# Sequence Determinants of a Predicted Minibinder Interface on a DUF4442 Domain-Containing Protein

## The site and the starting design

The site poses a mixed chemical problem: an exposed β-strand with unpaired backbone groups lies beside a greasy helical surface, and charged side chains of both signs stand around them. A binder must satisfy the strand's backbone, cover the nonpolar surface and match the charges, all at once. The target is a DUF4442 domain-containing protein from Alteromonadaceae, and the binder is a 63-residue minibinder. Everything described here, structures and outcomes alike, was computed; no binding was measured.

Target sequence: MGVALPTLNQANWQLKAFAWRYVPLIAFHRPKILMLSDDAIALRIKLGWLTRNHLRSMYFGSLCVGADLAGGFLVYVMAQQQKLNLSFAFKAVQADFIKRPEADVVFTCQAGQQIAMALQQAISSQQRVNIPVNVSAQCPSISDDIVAKFSLTLSIKIKR

Starting binder sequence: GKSIVVLTIEPFFDKETGDWHYRLTLESDDDDENLVFYVLFFLDFILFSLPEGETKTFIFYFD

In silico complex, binder last:
Amino acid sequence: MGVALPTLNQANWQLKAFAWRYVPLIAFHRPKILMLSDDAIALRIKLGWLTRNHLRSMYFGSLCVGADLAGGFLVYVMAQQQKLNLSFAFKAVQADFIKRPEADVVFTCQAGQQIAMALQQAISSQQRVNIPVNVSAQCPSISDDIVAKFSLTLSIKIKR
Amino acid sequence: GKSIVVLTIEPFFDKETGDWHYRLTLESDDDDENLVFYVLFFLDFILFSLPEGETKTFIFYFD
């Protein structure tokens, strides 16, 4: 094991490369990783013309994209660091939209340890593992209030 | 195709804040593809006008 986490610059380069190669729609959301640790990530989506609805608030779809990215990037990084051939997807999303997000949104996911445990279970059992991954969203330029909460059902399996 | 994604939207009033909240649930029957993710990009086109207070369900079919 013992593979170090990427630096923020490396992580953001990886995110940009992934988005433009595989899912260009993510790239149009202009995501930026603000913090990455062994067990947490903070990721920003800009409020702009592509992500803004008629009420000057971020689209619900864009909010869900941000949550998906925050929850999924740790899985992506951990799989690469362990050189795992991993199949993963979020098979479900439950989102509570609490306040209108009227500025750039920061998504926080602190599920790195749960993801690590799920990866070990998938390795040892050689079966599909499903776990909940929680993400919260805030507009820190406005307040510390939570504007949305997400529960993502992560489904993972190790491929041969 | 036979895969589906079910979208459910449930409005509710939060008396503590005095605001309407919405609970959105998306679920796919396909464990191997990120079909939920694709529905997310069309979500606001589908939900342009949020409803008056009843739960709504939409089903998306994929090949």

In the starting model, binder strand 2 paired with the target strand through backbone hydrogen bonds from Y22, L24, L26 and S28 to the target's F97, A95, V93 and K91. Binder helix 1 covered the target's L25, F60, G61, C64 and V65 with F37, L40, F41 and L43. In the loop between them, D31 and D32 faced the target's K91 and R128. Each trial below was compared with the parent sequence, meaning the best design up to that point.

## Trial 1: R to Q at position 23, L to F at position 40

This pair of mutations was predicted to stabilize the complex, and both entered the parent sequence. On strand 2, R23 had formed a salt bridge with the target's D96; Q23 kept contact with D96 but lost the charge pairing. On helix 1, L40 had touched C64 and V65, whereas F40 also reached G61, D68 and V93. The larger aromatic ring probably covered more nonpolar surface, though the two mutations were not separated.

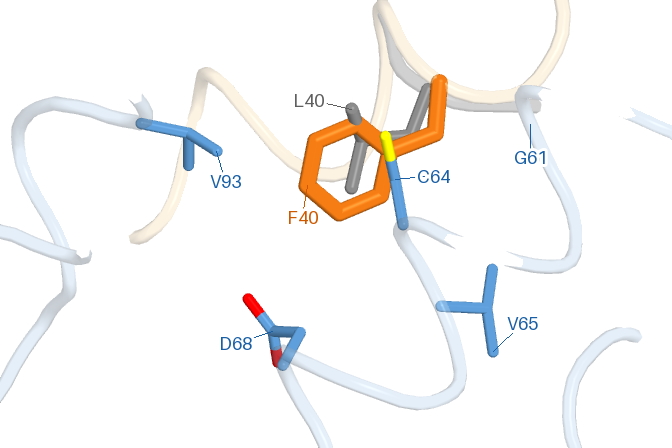
Close-up of L to F at position 40, with the old side chain in gray, the new one in orange and the target's G61, C64, V65, D68 and V93 in blue. The close-ups each come from a single predicted structure, whose polar contacts are dashed; the text goes by what most predictions agree on, which may be fewer bonds.

## Trial 2: S to R at position 28, E to Q at position 33

The double mutant was a far poorer predicted binder, so the parent sequence stood. S28, on strand 2, had paired backbone to backbone with the target's K91 and rested against it; E33, in the loop, had only grazed A89. The model no longer placed the binder reliably, so no new contacts can be read. One plausible factor is the much larger side chain at position 28, beside K91.

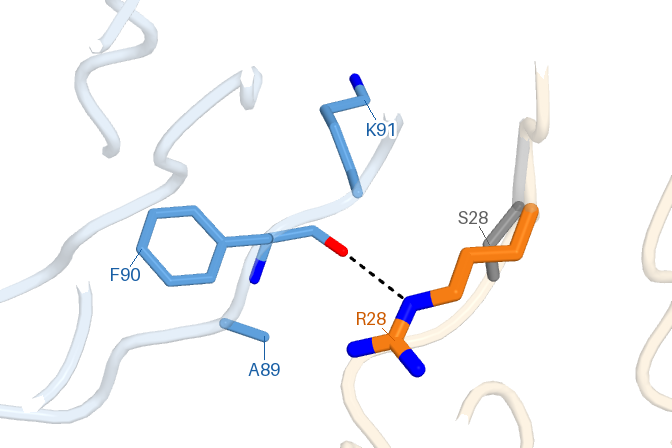
Close-up of S to R at position 28, with the target's A89, F90 and K91.

## Trial 3: H to T at position 21, Q to R at position 23, T to N at position 25

The calculation favored this triple mutant, and all three mutations were carried forward. All lie on strand 2. T21 kept the side-chain hydrogen bond to the backbone of the target's F97 but gave up H21's packing against I98. R23 restored the salt bridge with D96, while N25 had the same slight contacts with V93 and Q94 as T25. The regained pairing of opposite charges may have helped, but the trial does not isolate it.

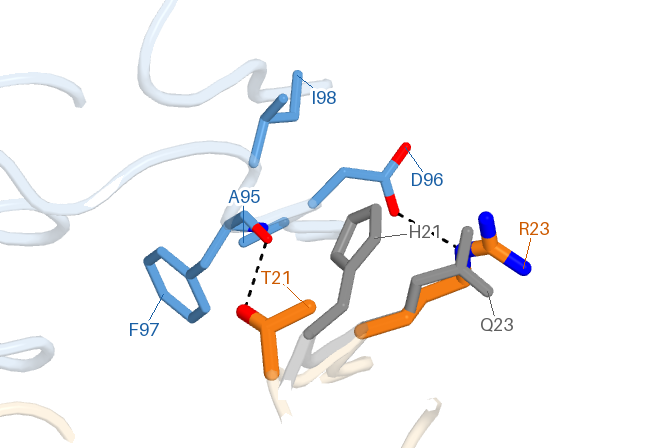
Close-up of H to T at position 21 and Q to R at position 23, with the target's A95, D96, F97 and I98.

## Trial 4: F to H at position 12, D to V at position 32

These mutations were strongly disfavored by the calculation and were dropped. F12, on strand 1, had made only slight contact with the target's F97. D32, in the loop, had formed a salt bridge with R128, which valine cannot do. That lost charge pairing is a reasonable suspect, but the binder had no dependable placement in the new model, and the two mutations came together.

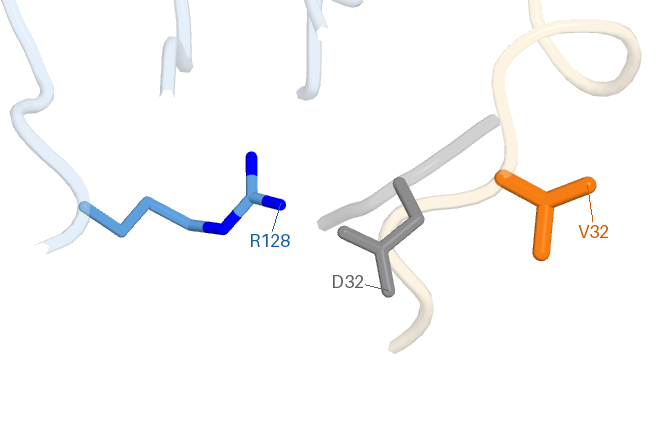
Close-up of D to V at position 32, with the target's R128.

## Trial 5: N to A at position 34, F to D at position 40

Together, the two mutations were predicted to destabilize the complex by a large margin, and the parent sequence was kept. N34, in the loop, had hydrogen-bonded through its side chain to the target's D68 and to the backbone of F90; alanine can do neither. F40 had covered G61, C64, V65, D68 and V93. Putting a negative charge on that largely nonpolar patch, near the acidic D68, was probably unfavorable. No trustworthy pose remained to show more.

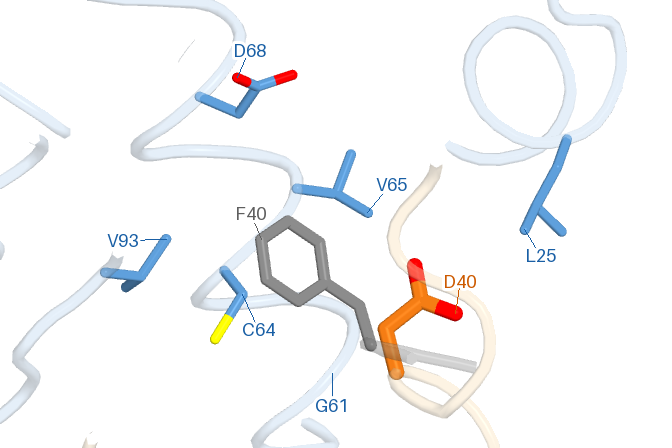
Close-up of F to D at position 40, with the target's L25, G61, C64, V65, D68 and V93.

## Trial 6: F to V at position 12, V to D at position 36, F to N at position 48

The triple mutant was expected to be a much weaker binder, and none of it was retained. V12 lost F12's light touch on the target's F97. On helix 1, V36 had lightly contacted F90 through V93, but D36 held no lasting contact, and N48 only brushed H54, where F48 had packed. Charge at position 36 probably suits these mostly nonpolar neighbors poorly. Elsewhere, Y22 lost its contact with F60, while L35 gained contacts with K91, A92 and V93.

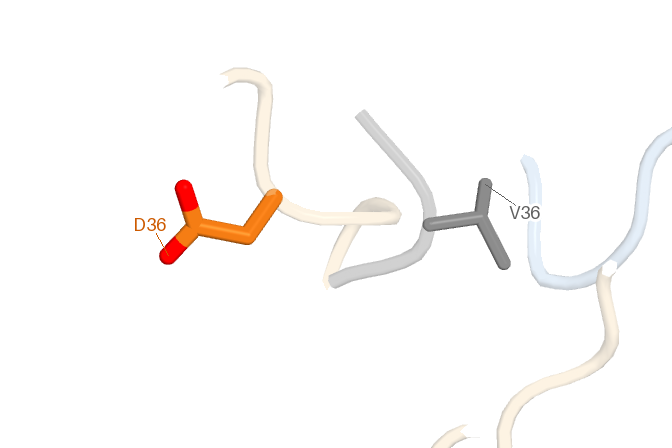
Close-up of V to D at position 36, with the old binder laid onto the new pose and no target residue close enough to be drawn.

## Trial 7: Y to W at position 22, F to L at position 40, L to Y at position 43

A far poorer predicted binder resulted, leaving the parent sequence unchanged. Y22, on strand 2, had packed on the target's F60 and paired with the backbone of F97. On helix 1, F40 had spanned G61 to V93, and L43 had sat against G61. The smaller, non-aromatic leucine at position 40 may have covered less surface. With three mutations and no reliable new pose, the blame cannot be divided.

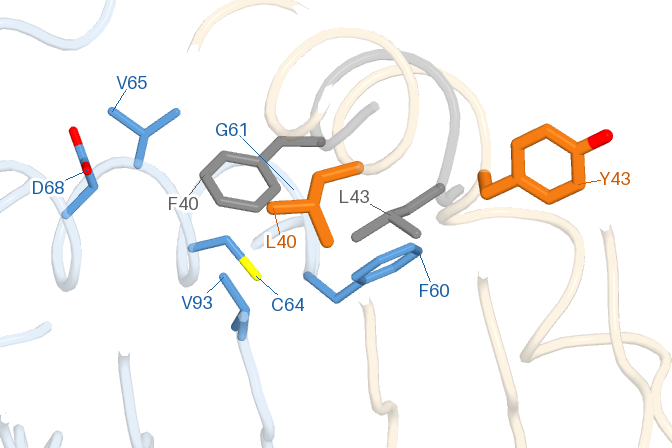
Close-up of F to L at position 40 and L to Y at position 43, with the target's F60, G61, C64, V65, D68 and V93.

## Trial 8: L to Q at position 26, D to Y at position 44

The calculation disfavored this pair heavily, and the parent sequence stayed as it was. L26, in the middle of strand 2, had paired with the backbone of the target's V93. D44, on helix 1, had contacted Y59 and F60, its side chain hydrogen-bonding to the backbone of F60 and G61. Tyrosine lacks the carboxylate that made those bonds, which may have contributed. The new model gave no usable placement.

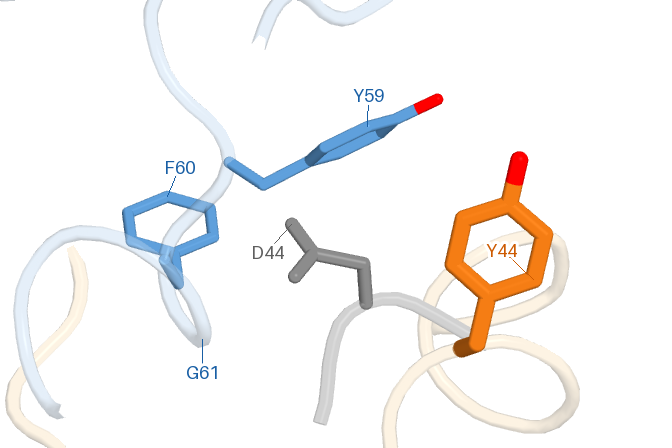
Close-up of D to Y at position 44, with the variant laid onto the earlier design's pose and the target's Y59, F60 and G61.

## Trial 9: F to W at position 12, D to S at position 19, L to F at position 26

This combination was expected to bind far more weakly and was not adopted. Before the change, F12 only grazed the target's F97, D19 on strand 2 formed a salt bridge with R100, and L26 paired with the backbone of V93. Serine carries no charge to offer R100, a possible part of the loss. The modelled binder had no settled position, so the three effects remain entangled.

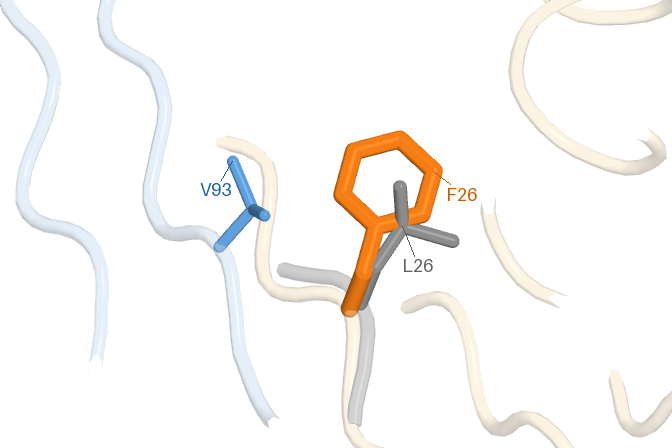
Close-up of L to F at position 26, with the target's V93.

## Trial 10: L to I at position 26, D to S at position 32, L to W at position 43

The complex was predicted to be greatly destabilized, and the parent sequence remained in place. L26 had paired with the backbone of the target's V93, D32 had formed a salt bridge with R128, and L43 had packed on G61. Serine at position 32 removes the charge facing R128, which may have mattered. No firm pose was available to test that or to separate it from the other two changes.

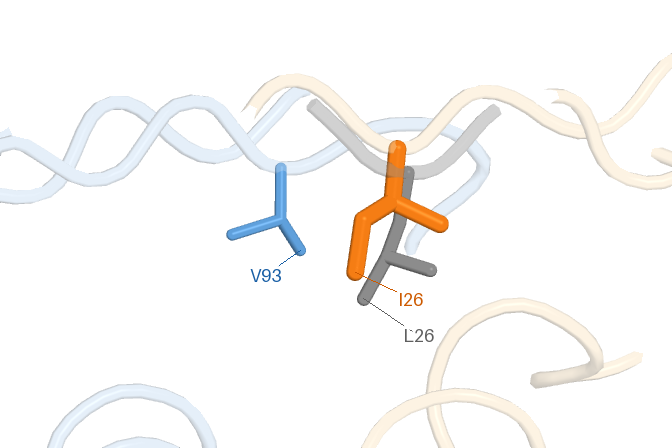
Close-up of L to I at position 26, with the target's V93.

## Trial 11: S to W at position 28, F to Y at position 41, D to M at position 44

This variant was a much poorer predicted binder, and the parent sequence was retained. S28 had paired with the backbone of the target's K91, F41 on helix 1 had packed on L25 and V65, and D44 had hydrogen-bonded to the backbone of F60 and G61. Methionine cannot replace D44's charged, hydrogen-bonding group, one likely cost among three changes. Their new contacts could not be modelled with confidence.

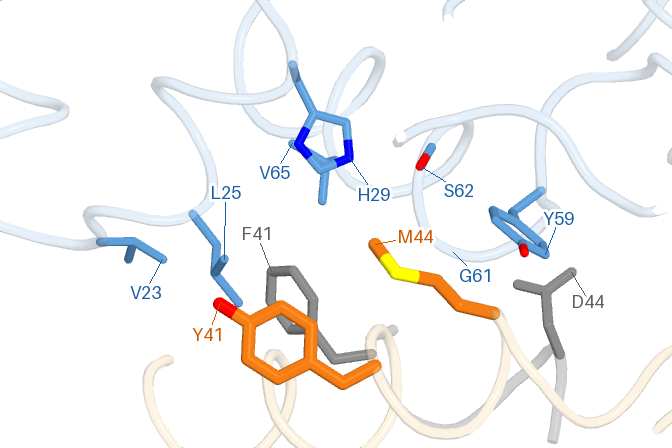
Close-up of F to Y at position 41 and D to M at position 44, with the target's V23, L25, H29, Y59, G61, S62 and V65.

## Trial 12: F to Y at position 12, F to M at position 41

The calculation neither favored nor disfavored this pair to any clear degree, so the parent sequence was kept. Y12 lightly touched the target's D96, F97 and I98, where F12 had reached only F97. M41 still packed on L25 but no longer on V65. Small gains nearby, including L26 and V36 against V93, may have offset that loss. Methionine is also nonpolar, which fits its being tolerated.

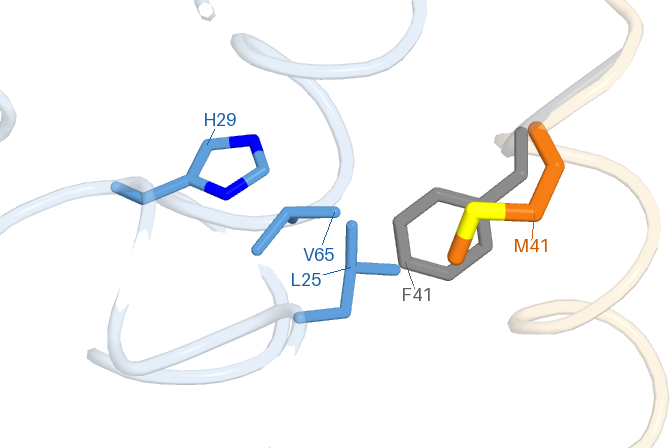
Close-up of F to M at position 41, with the target's L25, H29 and V65.

## Trial 13: F to N at position 12, D to V at position 31, F to Y at position 40

Predicted binding was essentially unchanged, and the parent sequence was not replaced. N12 made no lasting contact. In the loop, V31 lost D31's salt bridges with the target's K91 and R128 but kept its packing on both and its backbone hydrogen bond to R128. Y40 held all of F40's contacts and added a hydrogen bond to D68. Keeping an aromatic ring at position 40 probably preserved its coverage; whether the new bond offset the lost charges is unresolved.

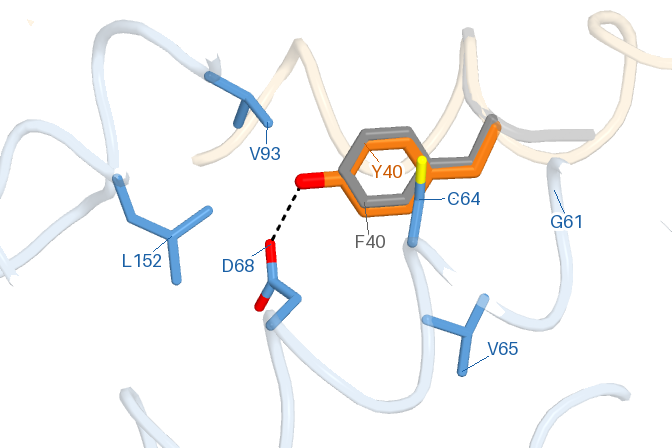
Close-up of F to Y at position 40, with the target's G61, C64, V65, D68, V93 and L152.

## Trial 14: L to I at position 26, L to I at position 43

The double mutant was a better predicted binder, and both isoleucines joined the parent sequence. I26 preserved the backbone pairing with the target's V93. I43 made only light contact with F60, G61 and C64, where L43 had packed on G61. V36 gained contact with V93, but R23, E27 and F37 each lost a packing contact. The contacts do not clearly explain the improvement. Since I26 also occurred in Trial 10, that mutation alone is unlikely to account for the earlier collapse.

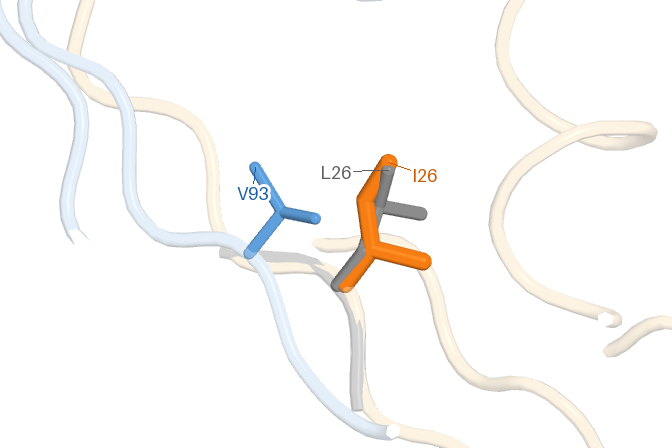
Close-up of L to I at position 26, with the target's V93.

## Trial 15: L to A at position 24, V to M at position 36

This pair was disfavored by the calculation, plainly though not drastically, and was set aside. A24 kept the strand-to-strand backbone bond with the target's A95 but lost L24's packing on F97, probably because alanine is too small to reach it. M36 contacted A92 as well as V93. Elsewhere, D31 lost its backbone hydrogen bond to R128 and its packing there.

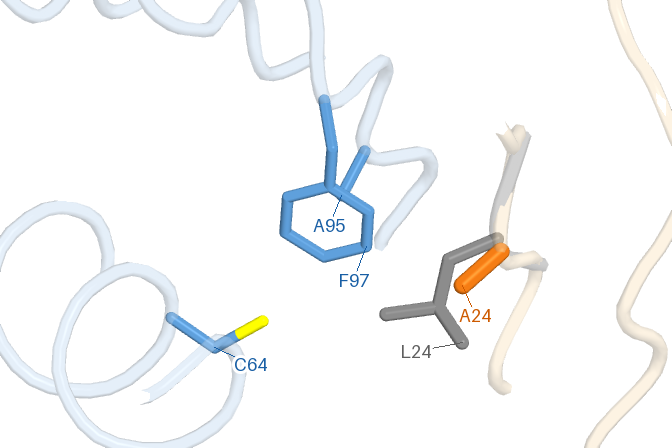
Close-up of L to A at position 24, with the target's C64, A95 and F97.

## Trial 16: F to Y at position 13, S to R at position 28, V to M at position 36

The triple mutant was predicted to destabilize the complex severely, so the parent sequence held. Position 13, on strand 1, made no lasting contact before or after. R28 kept the backbone pairing with the target's K91 and added a side-chain hydrogen bond to the backbone of F90; M36 made only light contacts. Meanwhile, D32 lost its salt bridge with R128, and E33 moved near D68. Those two acidic residues would repel each other, a possible contributor.

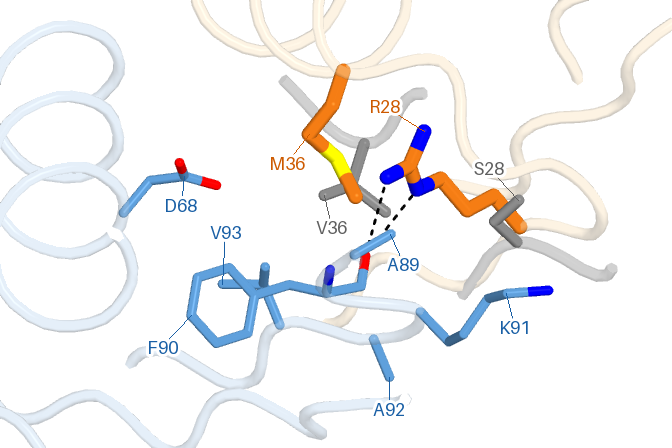
Close-up of S to R at position 28 and V to M at position 36, with the target's D68, A89, F90, K91, A92 and V93.

## Trial 17: L to A at position 24, S to R at position 28, L to A at position 47

A much weaker binder was expected from these mutations, and none was kept. A24 again lost the packing on the target's F97 while holding its backbone bond to A95. R28 again bonded to the backbone of F90, and A47, on helix 1, still touched F60. D31 lost its salt bridge with K91 and its backbone bond and packing at R128. The contacts alone do not account for so large a drop.

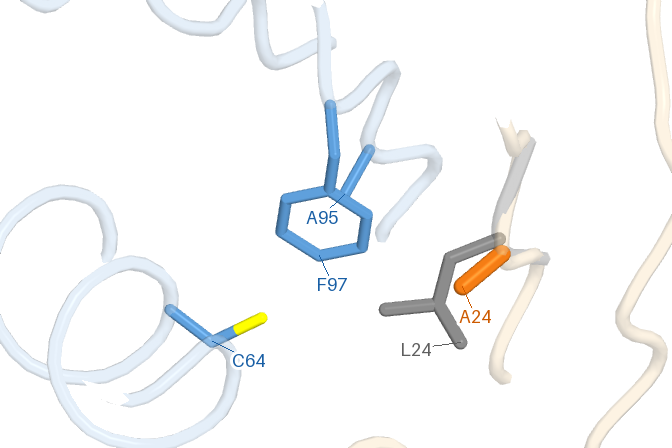
Close-up of L to A at position 24, with the target's C64, A95 and F97.

## The final design

The best design was the parent sequence established in Trial 14. It differs from the start by H to T at position 21, T to N at 25, L to I at 26, L to F at 40 and L to I at 43; position 23 returned to arginine. The calculation favored it over the start by a large margin, with a confidently modelled interface.

Final binder sequence: GKSIVVLTIEPFFDKETGDWTYRLNIESDDDDENLVFYVFFFIDFILFSLPEGETKTFIFYFD

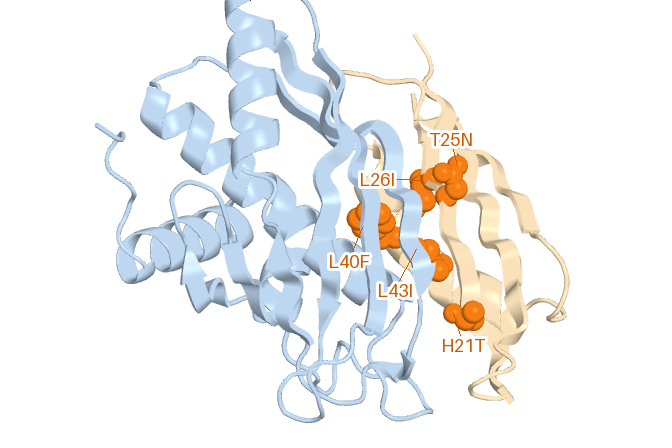
The whole final complex, with the target in pale blue, the binder in pale orange and the side chains that differ from the start as orange spheres.

## What this target wants from a binder

The predictions favor a strand that pairs with the target's K91 to F97 edge through positions 22, 24, 26 and 28. Position 24 appears to need a side chain large enough to pack on F97, since both alanine variants scored poorly in combination. Isoleucine suits position 26, while glutamine and phenylalanine appeared only in failed combinations. Position 28 is best left as small serine: arginine failed in three different combinations and tryptophan in one. Arginine at position 23 offers a salt bridge to D96, though glutamine was also accepted in Trial 1.

On the helix, position 40 favors an aromatic ring: phenylalanine and tyrosine did well, whereas aspartate and a return to leucine accompanied large losses. Position 41 tolerated methionine, and position 43 accepted isoleucine, but the bulky aromatics at 43 came only with failures. Valine remains the safest choice at position 36. Aspartate at position 44 can bond to the backbone of F60 and G61, and both replacements accompanied large losses.

In the loop, keeping D32 opposite R128 and N34 near D68 is the cautious choice, although neither was tested alone. The charge of D31 seems less essential, since valine was tolerated there. Above all, the predictions advise against placing a charge on the nonpolar helical patch or bulk at position 28.